The target is the TrfB transcriptional repressor protein domain-containing protein from Xenorhabdus vietnamensis.

Target sequence (possibly a single domain): MKMAQKRQITQDEWERILPAIKARFSDSTTEIGYSVFVKGERQIDVAAQMGVTKQNVGLASKAIWTF

Starting nanobody, numbered sequentially along the chain: QVQLQESGGGLVMTGGSLRLSCAVSGRTDSVEGTAWFRQAPGKEREFVSGMSYFIRSTYSADSVKDRFTISRDKTKNTVYLQMNSLKPEDTAVYYCAAARRFTLARLYLPGAYDYWGQGTQVTVSS

In silico complex, binder last:
């Protein structure tokens, strides 16, 4: 089964929302958001690279996407 | 593809100040962050201060965080290290480094940085 359409944010969109993201989220959460939505990295790979759980990456990603 | 050139090193008295510059040229749009490292004689290269361009945050080693400040002038593609209240233990060769993939988990690791300058000597006398 094909996965749902990938959630992505362009670099220009990221630059516009970054001040608001930084005002509400930690640097760790902000890095997760950039890695997942701008760079398009898989959550499991981001978790491994940052030394955190995939669950934490998923929660941080959801928080940024719904913001 | 990215070249780094440090400048601003020299001899300074204890308690003095010095500002290092790192000119970044080439494919500068491929760089996600920069950092300053230093290496004293007989010691390993150690992280001093770093900057993430994409999350616009700065970080400093505990030993320097109240005295050193990293900054960037985007229009000049230049990164600075302002060093205040200098101590003899700050004596080292200071290196500018740039990373194509900047991550907080590898912030302190020289191996995380793809491009390096030649270094500039800072000597702090008593």
């Amino acid at each position: 089964m094909k996965m749902a359409q990938k959630r992505q944010i362009t670099q220009d969109e990221w630059e516009r929302i970054l001040p608001a993201i930084k005002a509400r989220f930690s640097d760790s959460t902000t890095e997760i958001g950039y890695s997942v939505f701008v760079k398009g990295e898989r959550q499991i790979d981001v978790a491994a690279q940052m030394g955190v759980t995939k669950q934490n990456v998923g929660l941080a990603s959801k928080a940024i996407w719904t913001f | 593809q990215v070249q780094l050139q440090e400048s601003g090193g020299g001899l300074v008295m204890t308690g003095g100040s010095l500002r290092l510059s790192c000119a970044v040229s080439g494919r500068t749009d491929s760089v996600e962050g920069t950092a300053w490292f230093r290496q004293a004689p007989g010691k390993e290269r150690e992280f001093v201060s770093g900057m993430s361009y994409f999350i616009r945050s700065t970080y400093s080693a505990d030993s320097v965080k109240d005295r050193f400040t990293i900054s960037r002038d985007k229009t000049k593609n230049t990164v600075y290290l302002q060093m205040n209240s200098l101590k003899p233990e700050d004596t080292a060769v200071y290196y500018c480094a740039a990373a194509r993939r900047f991550t907080l988990a590898r912030l302190y690791l020289p191996g995380a940085y793809d491009y390096w300058g030649q270094g500039t000597q800072v000597t702090v006398s008593s």

All structures were predicted, and computation rather than experiment decided whether a mutation helped, hurt or left binding unchanged.

## Round 1: R101H and L104I

With R101H and L104I in CDR3, the nanobody outperformed the starting design in silico and became the reference. R101 had made no stable contact, and H101 only grazed target K39. I104 kept leucine's backbone hydrogen bond to target E31, while its side chain lay against D27 and S28 instead of D27 and E31. These modest shifts did not reveal which mutation helped.

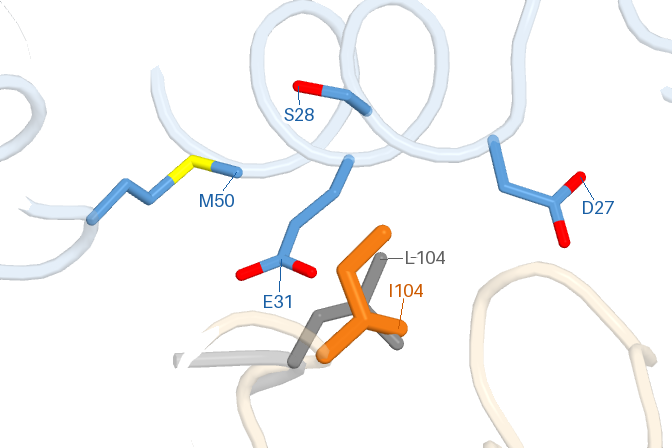
L104I beside target D27, S28, E31 and M50, with the old side chain gray, the new one orange and target residues blue. In every panel, a dashed line is a polar contact in that particular model; the text counts only contacts that most of the models share.

## Round 2: R56S and T103I

Combining R56S in CDR2 with T103I in CDR3 gave a design that underperformed in silico. Serine preserved the backbone hydrogen bond to target K22 but lost arginine's salt bridge to E15 and its contact with L18. Isoleucine, lacking threonine's hydroxyl, gave up a hydrogen bond to target E31 and only brushed E31 and Q49. Either loss could have mattered.

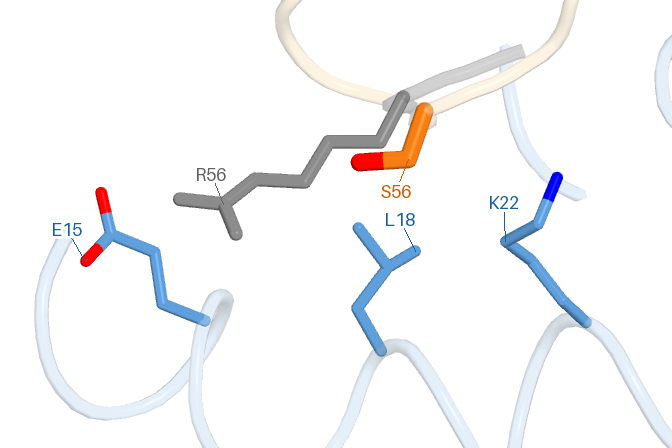
R56S with target E15, L18 and K22.

## Round 3: H101Y and I104R

The CDR3 pair H101Y and I104R underperformed the reference in silico. Y101 reached target Q49, but R104 lost isoleucine's packing against D27 and S28 and formed no salt bridge with the nearby acids. Binder T103 also lost its hydrogen bond to target E31. Opposite charge alone was apparently not enough to create an ion pair.

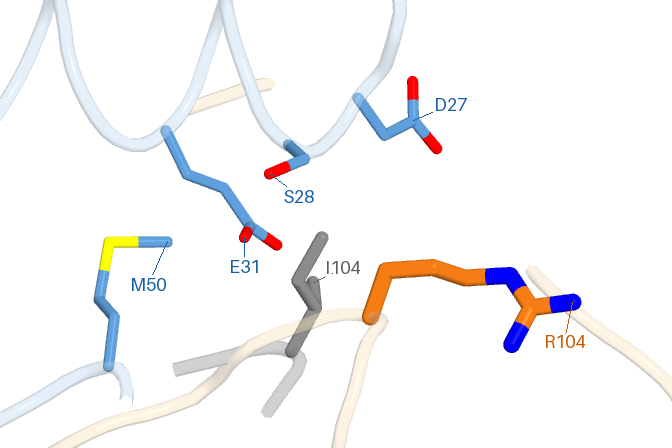
I104R with target D27, S28, E31 and M50.

## Round 4: H101R and T103W

H101R and T103W together outperformed the reference in silico and were carried forward alongside I104. Tryptophan traded threonine's hydrogen bond for a broad contact across target E31, S35, V46, Q49 and M50, a helical surface whose valine and methionine suit a large ring. R101 formed a salt bridge to target E41, hydrogen-bonded to S35 and lay against K39. Binder E32 also picked up a hydrogen bond to target Y34. The same arginine had been idle in the starting design, so its new role may have depended on W103.

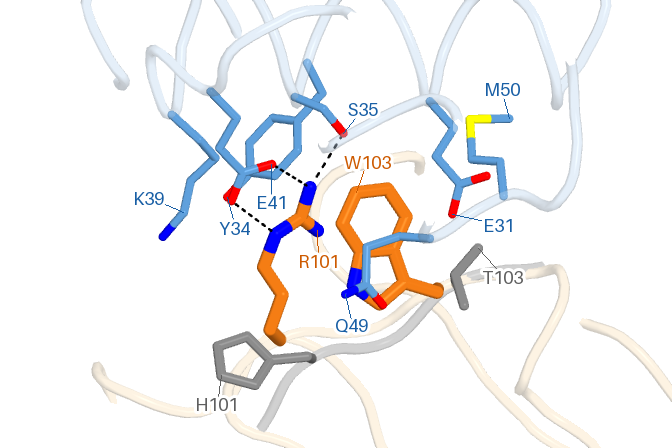
T103W and H101R with target E31, Y34, S35, K39, E41, Q49 and M50.

## Round 5: F54L and I104H

Introducing F54L in CDR2 and I104H in CDR3 left the design underperforming in silico. L54 kept phenylalanine's backbone hydrogen bond to target W14 and its packing against Y34, and H104 added a hydrogen bond to E31 and contact with S28. The cost may have lain elsewhere: binder E32 let go of target Y34, and binder R101 sat close to the like-charged target K39.

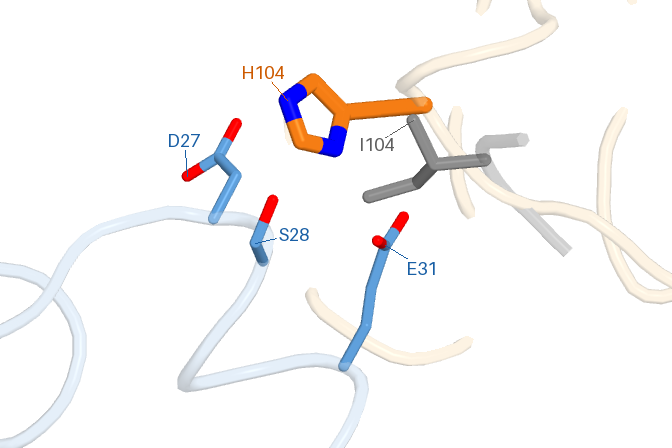
I104H with target D27, S28 and E31.

## Round 6: F54I and I104L

F54I with I104L matched the reference in silico and was not adopted. I54 still engaged target W14 through the backbone and rested against Y34, while L104 reproduced isoleucine's contacts with D27 and E31. Both positions seemed to tolerate a conservative hydrophobic exchange, and an aromatic ring did not appear essential at 54.

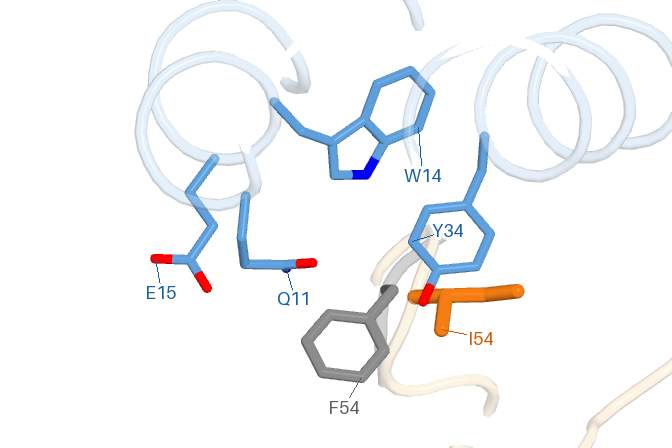
F54I with target Q11, W14, E15 and Y34.

## Round 7: I55S and A105R

The variant carrying I55S in CDR2 and A105R in CDR3 underperformed by a wide margin in silico. No reliable binding arrangement emerged, so its contacts could not be read. In the reference, I55 lay against target T30 and E31, and A105 against M50. Serine may have removed useful nonpolar surface, or arginine may have been too long and charged beside the methionine.

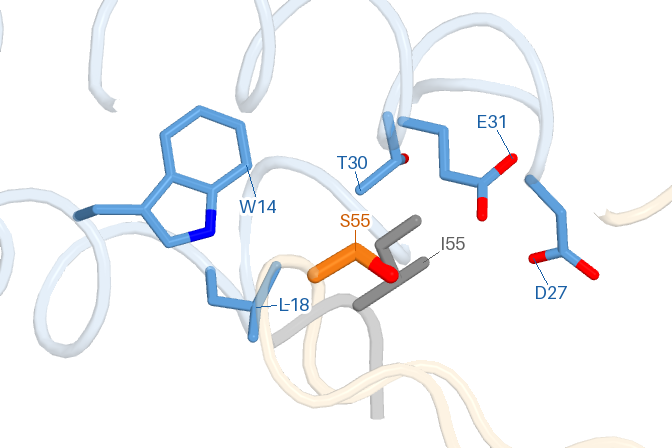
I55S with target W14, L18, D27, T30 and E31.

## Round 8: I55Y and R106L

In silico, I55Y in CDR2 plus R106L in CDR3 severely underperformed. Again the complex could not be modelled with confidence. Tyrosine brought a much bulkier group to isoleucine's site by target T30 and E31, while leucine removed a charge from a position that had lightly touched Q49. The two effects could not be separated.

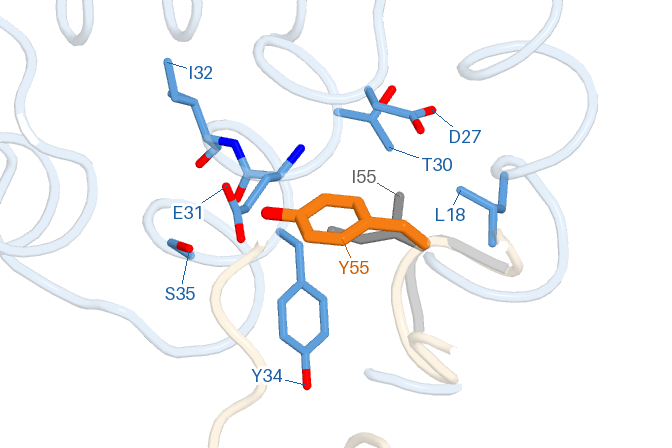
I55Y laid onto the reference's pose, with target L18, D27, T30, E31, I32, Y34 and S35.

## Round 9: E32W and Y59N

E32W in CDR1 and Y59N in CDR2 produced a design that greatly underperformed in silico. W32 lay against target Y34 and K39 but replaced neither glutamate's hydrogen bond to the former nor its salt bridge to the latter. The shorter N59 lost tyrosine's hydrogen bond to target D27. Giving up these polar interactions together plausibly outweighed the added ring surface.

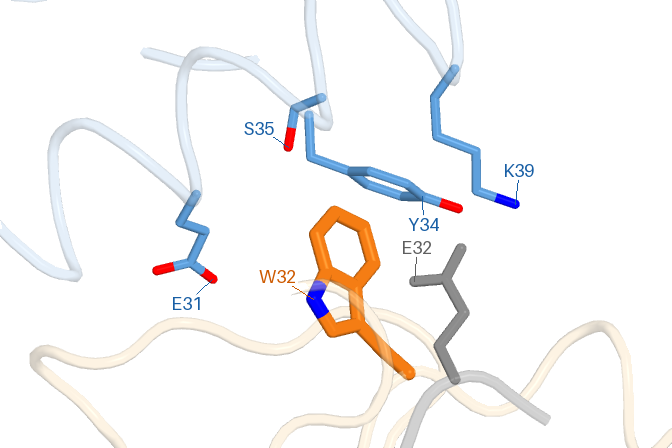
E32W with target E31, Y34, S35 and K39.

## Round 10: F54Y and A105H

The reference outperformed the F54Y and A105H variant in silico. Y54 kept its contacts with target W14 and Y34 and added a hydrogen bond to E31, while H105 touched M50 as alanine had. However, binder I55 lost contact with target E31, and binder W103 with target S35. The larger side chains may have nudged their neighbours out of place.

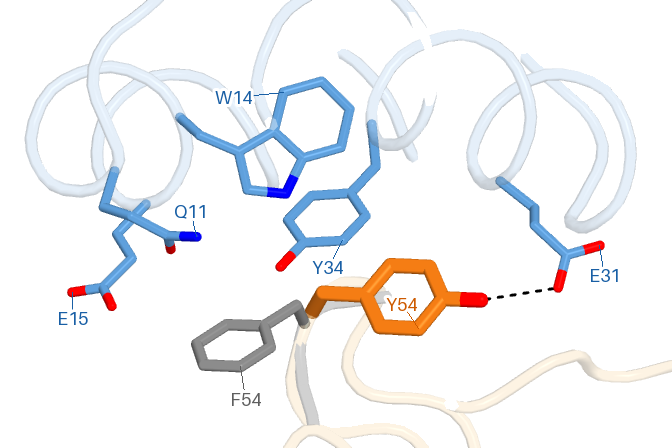
F54Y with target Q11, W14, E15, E31 and Y34.

## Round 11: R56S and I104T

Pairing R56S with I104T made the nanobody underperform heavily in silico. Serine lost arginine's packing along target L18 and K22. Threonine gained a hydrogen bond to target E31 but no longer covered D27. Binder S57 also lost its bond to D27, binder E32 released target Y34, and binder R101 came close to the positive target K39. The new hydrogen bond apparently could not offset such widespread loosening.

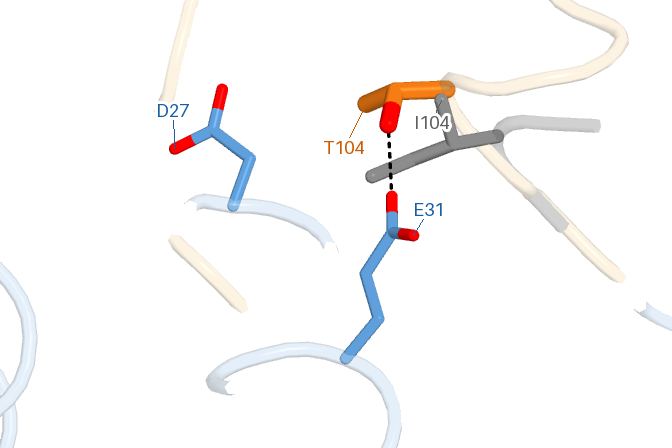
I104T with target D27 and E31.

## Round 12: Y59F and I104L

Y59F combined with I104L underperformed in silico. Without a hydroxyl, F59 rested against target D27 instead of hydrogen-bonding to it, and L104 kept isoleucine's contacts. Binder E32, I55 and R101 each lost some packing. Leucine had been tolerated in round 6, which cast suspicion on Y59F without isolating it.

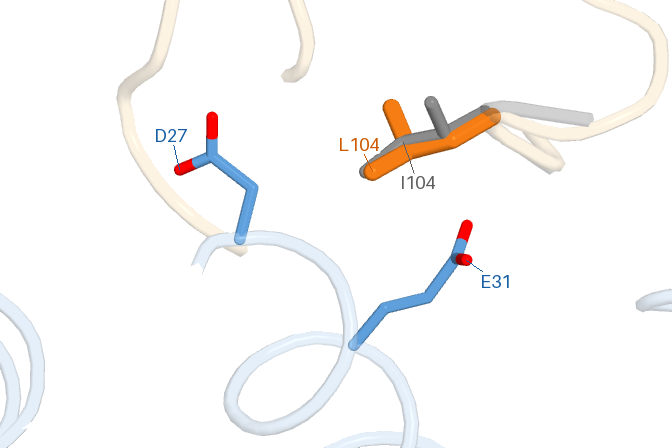
I104L with target D27 and E31.

## Round 13: Y59W and L107K

A design with Y59W in CDR2 and L107K in CDR3 outperformed the reference in silico, and both mutations were kept. W59 merely skimmed target D27, where tyrosine had made a hydrogen bond, and neither residue at 107 held a stable contact. The contacts did not explain the gain, though the result suggested that tyrosine's bond was dispensable.

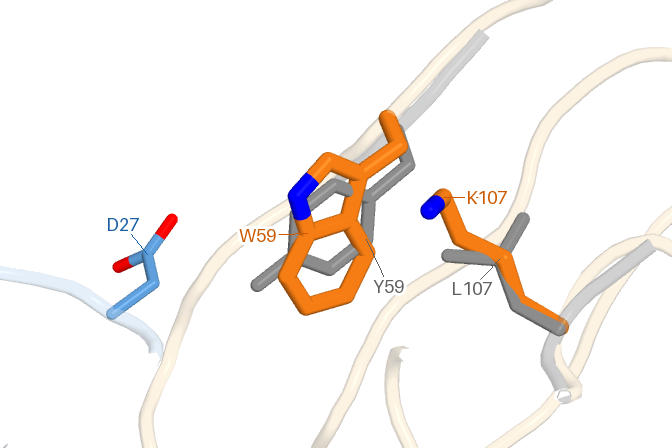
Y59W and L107K with target D27.

## Round 14: R56G and A105G

Two glycine mutations, R56G and A105G, left the design level with the reference in silico, so they were not retained. G56 kept only slight contact with target L18 and K22, and G105 no longer reached M50. A new salt bridge between binder K74 and target E15 may have compensated. This also cautioned against blaming rounds 2 and 11 solely on the loss of R56's side chain.

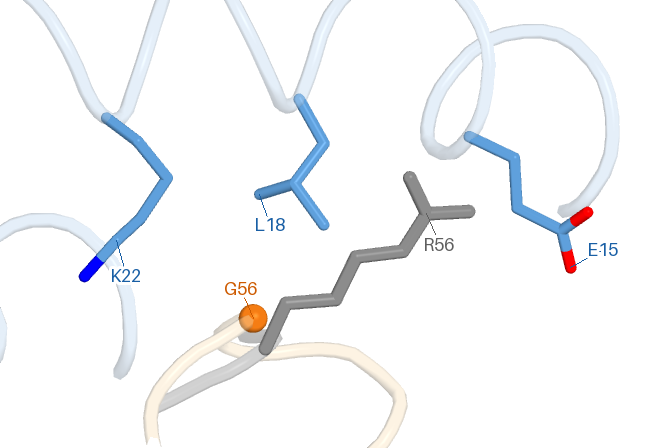
R56G with target E15, L18 and K22.

## Round 15: W103S and I104L

With W103S and I104L, the design underperformed drastically in silico. Tryptophan's broad footprint shrank to glancing contacts with target E31 and Q49, while position 104 kept its interactions. Binder R101 lost its hydrogen bond to target S35, and binder E32 lost target Y34, undoing gains from round 4. Given leucine's earlier tolerance, removing the tryptophan was the likely cause.

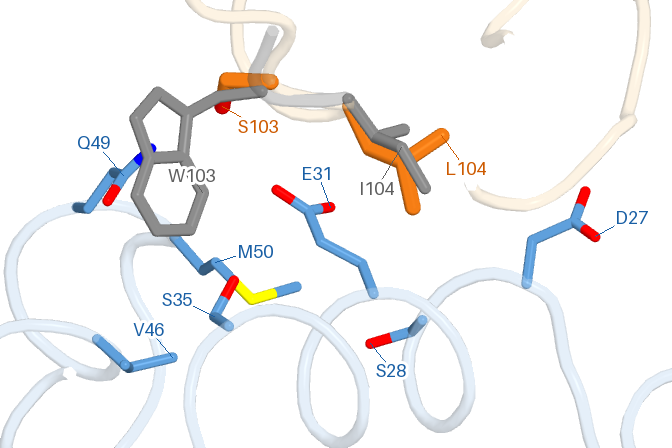
W103S and I104L with target D27, S28, E31, S35, V46, Q49 and M50.

## Round 16: F54G and I55Y

The adjacent CDR2 mutations F54G and I55Y underperformed markedly in silico. Glycine kept the backbone hydrogen bond to target W14 but lost phenylalanine's packing against Q11 and Y34. Y55 extended isoleucine's reach to target L18 and Y34 and hydrogen-bonded to E31, while binder A105 lost target M50. The neighbouring ring apparently could not substitute for a side chain at 54, although tyrosine itself may have fitted poorly.

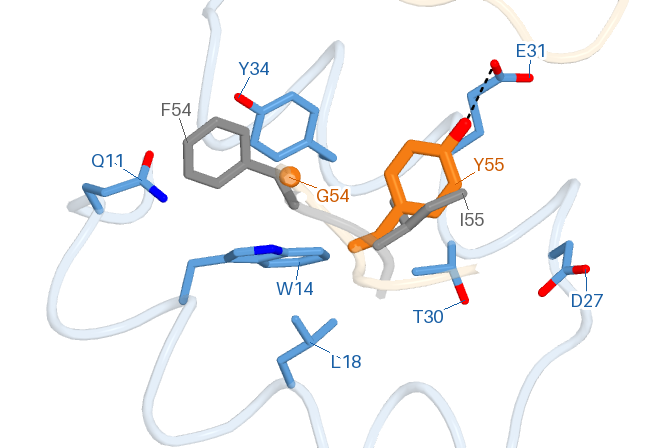
F54G and I55Y with target Q11, W14, L18, D27, T30, E31 and Y34.

## What the predictions favor

The best design came from round 13 and carried Y59W, T103W, L104I and L107K. It far outperformed the starting nanobody in silico, with a confidently predicted interface.

Final sequence: QVQLQESGGGLVMTGGSLRLSCAVSGRTDSVEGTAWFRQAPGKEREFVSGMSYFIRSTWSADSVKDRFTISRDKTKNTVYLQMNSLKPEDTAVYYCAAARRFWIARKYLPGAYDYWGQGTQVTVSS

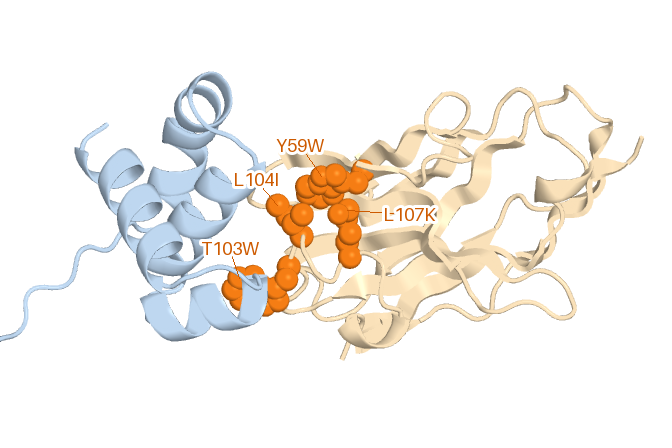
The final complex, with the target pale blue, the binder pale orange and side chains that differ from the start as orange spheres.

In CDR3, the predictions favor a large aromatic at 103, spanning target E31, S35, V46, Q49 and M50. They pair it with R101 reaching target S35 and E41, isoleucine or leucine at 104 over D27 and E31, a small residue at 105 beside M50, and R106 hydrogen-bonded to Q49. In CDR1, they favor an acid at 32 to engage target Y34 and K39.

In CDR2, they favor a hydrophobic residue at 54 against target Y34 and isoleucine at 55 against T30 and E31. Backbone hydrogen bonds to target W14 and K22, and the bonds from binder S57 to K22 and D27, complete this side of the interface. Position 56 appears more negotiable, and W59 and K107 are supported only as a pair.

The predictions argue against shrinking 103, stripping the side chain from 54, replacing I55 with serine or tyrosine, and placing polar residues at 104, although each was tested alongside another mutation. Extra side-chain hydrogen bonds to target E31 repeatedly appeared in designs predicted to bind less well, so broad packing that preserves the surrounding polar contacts looks the better choice.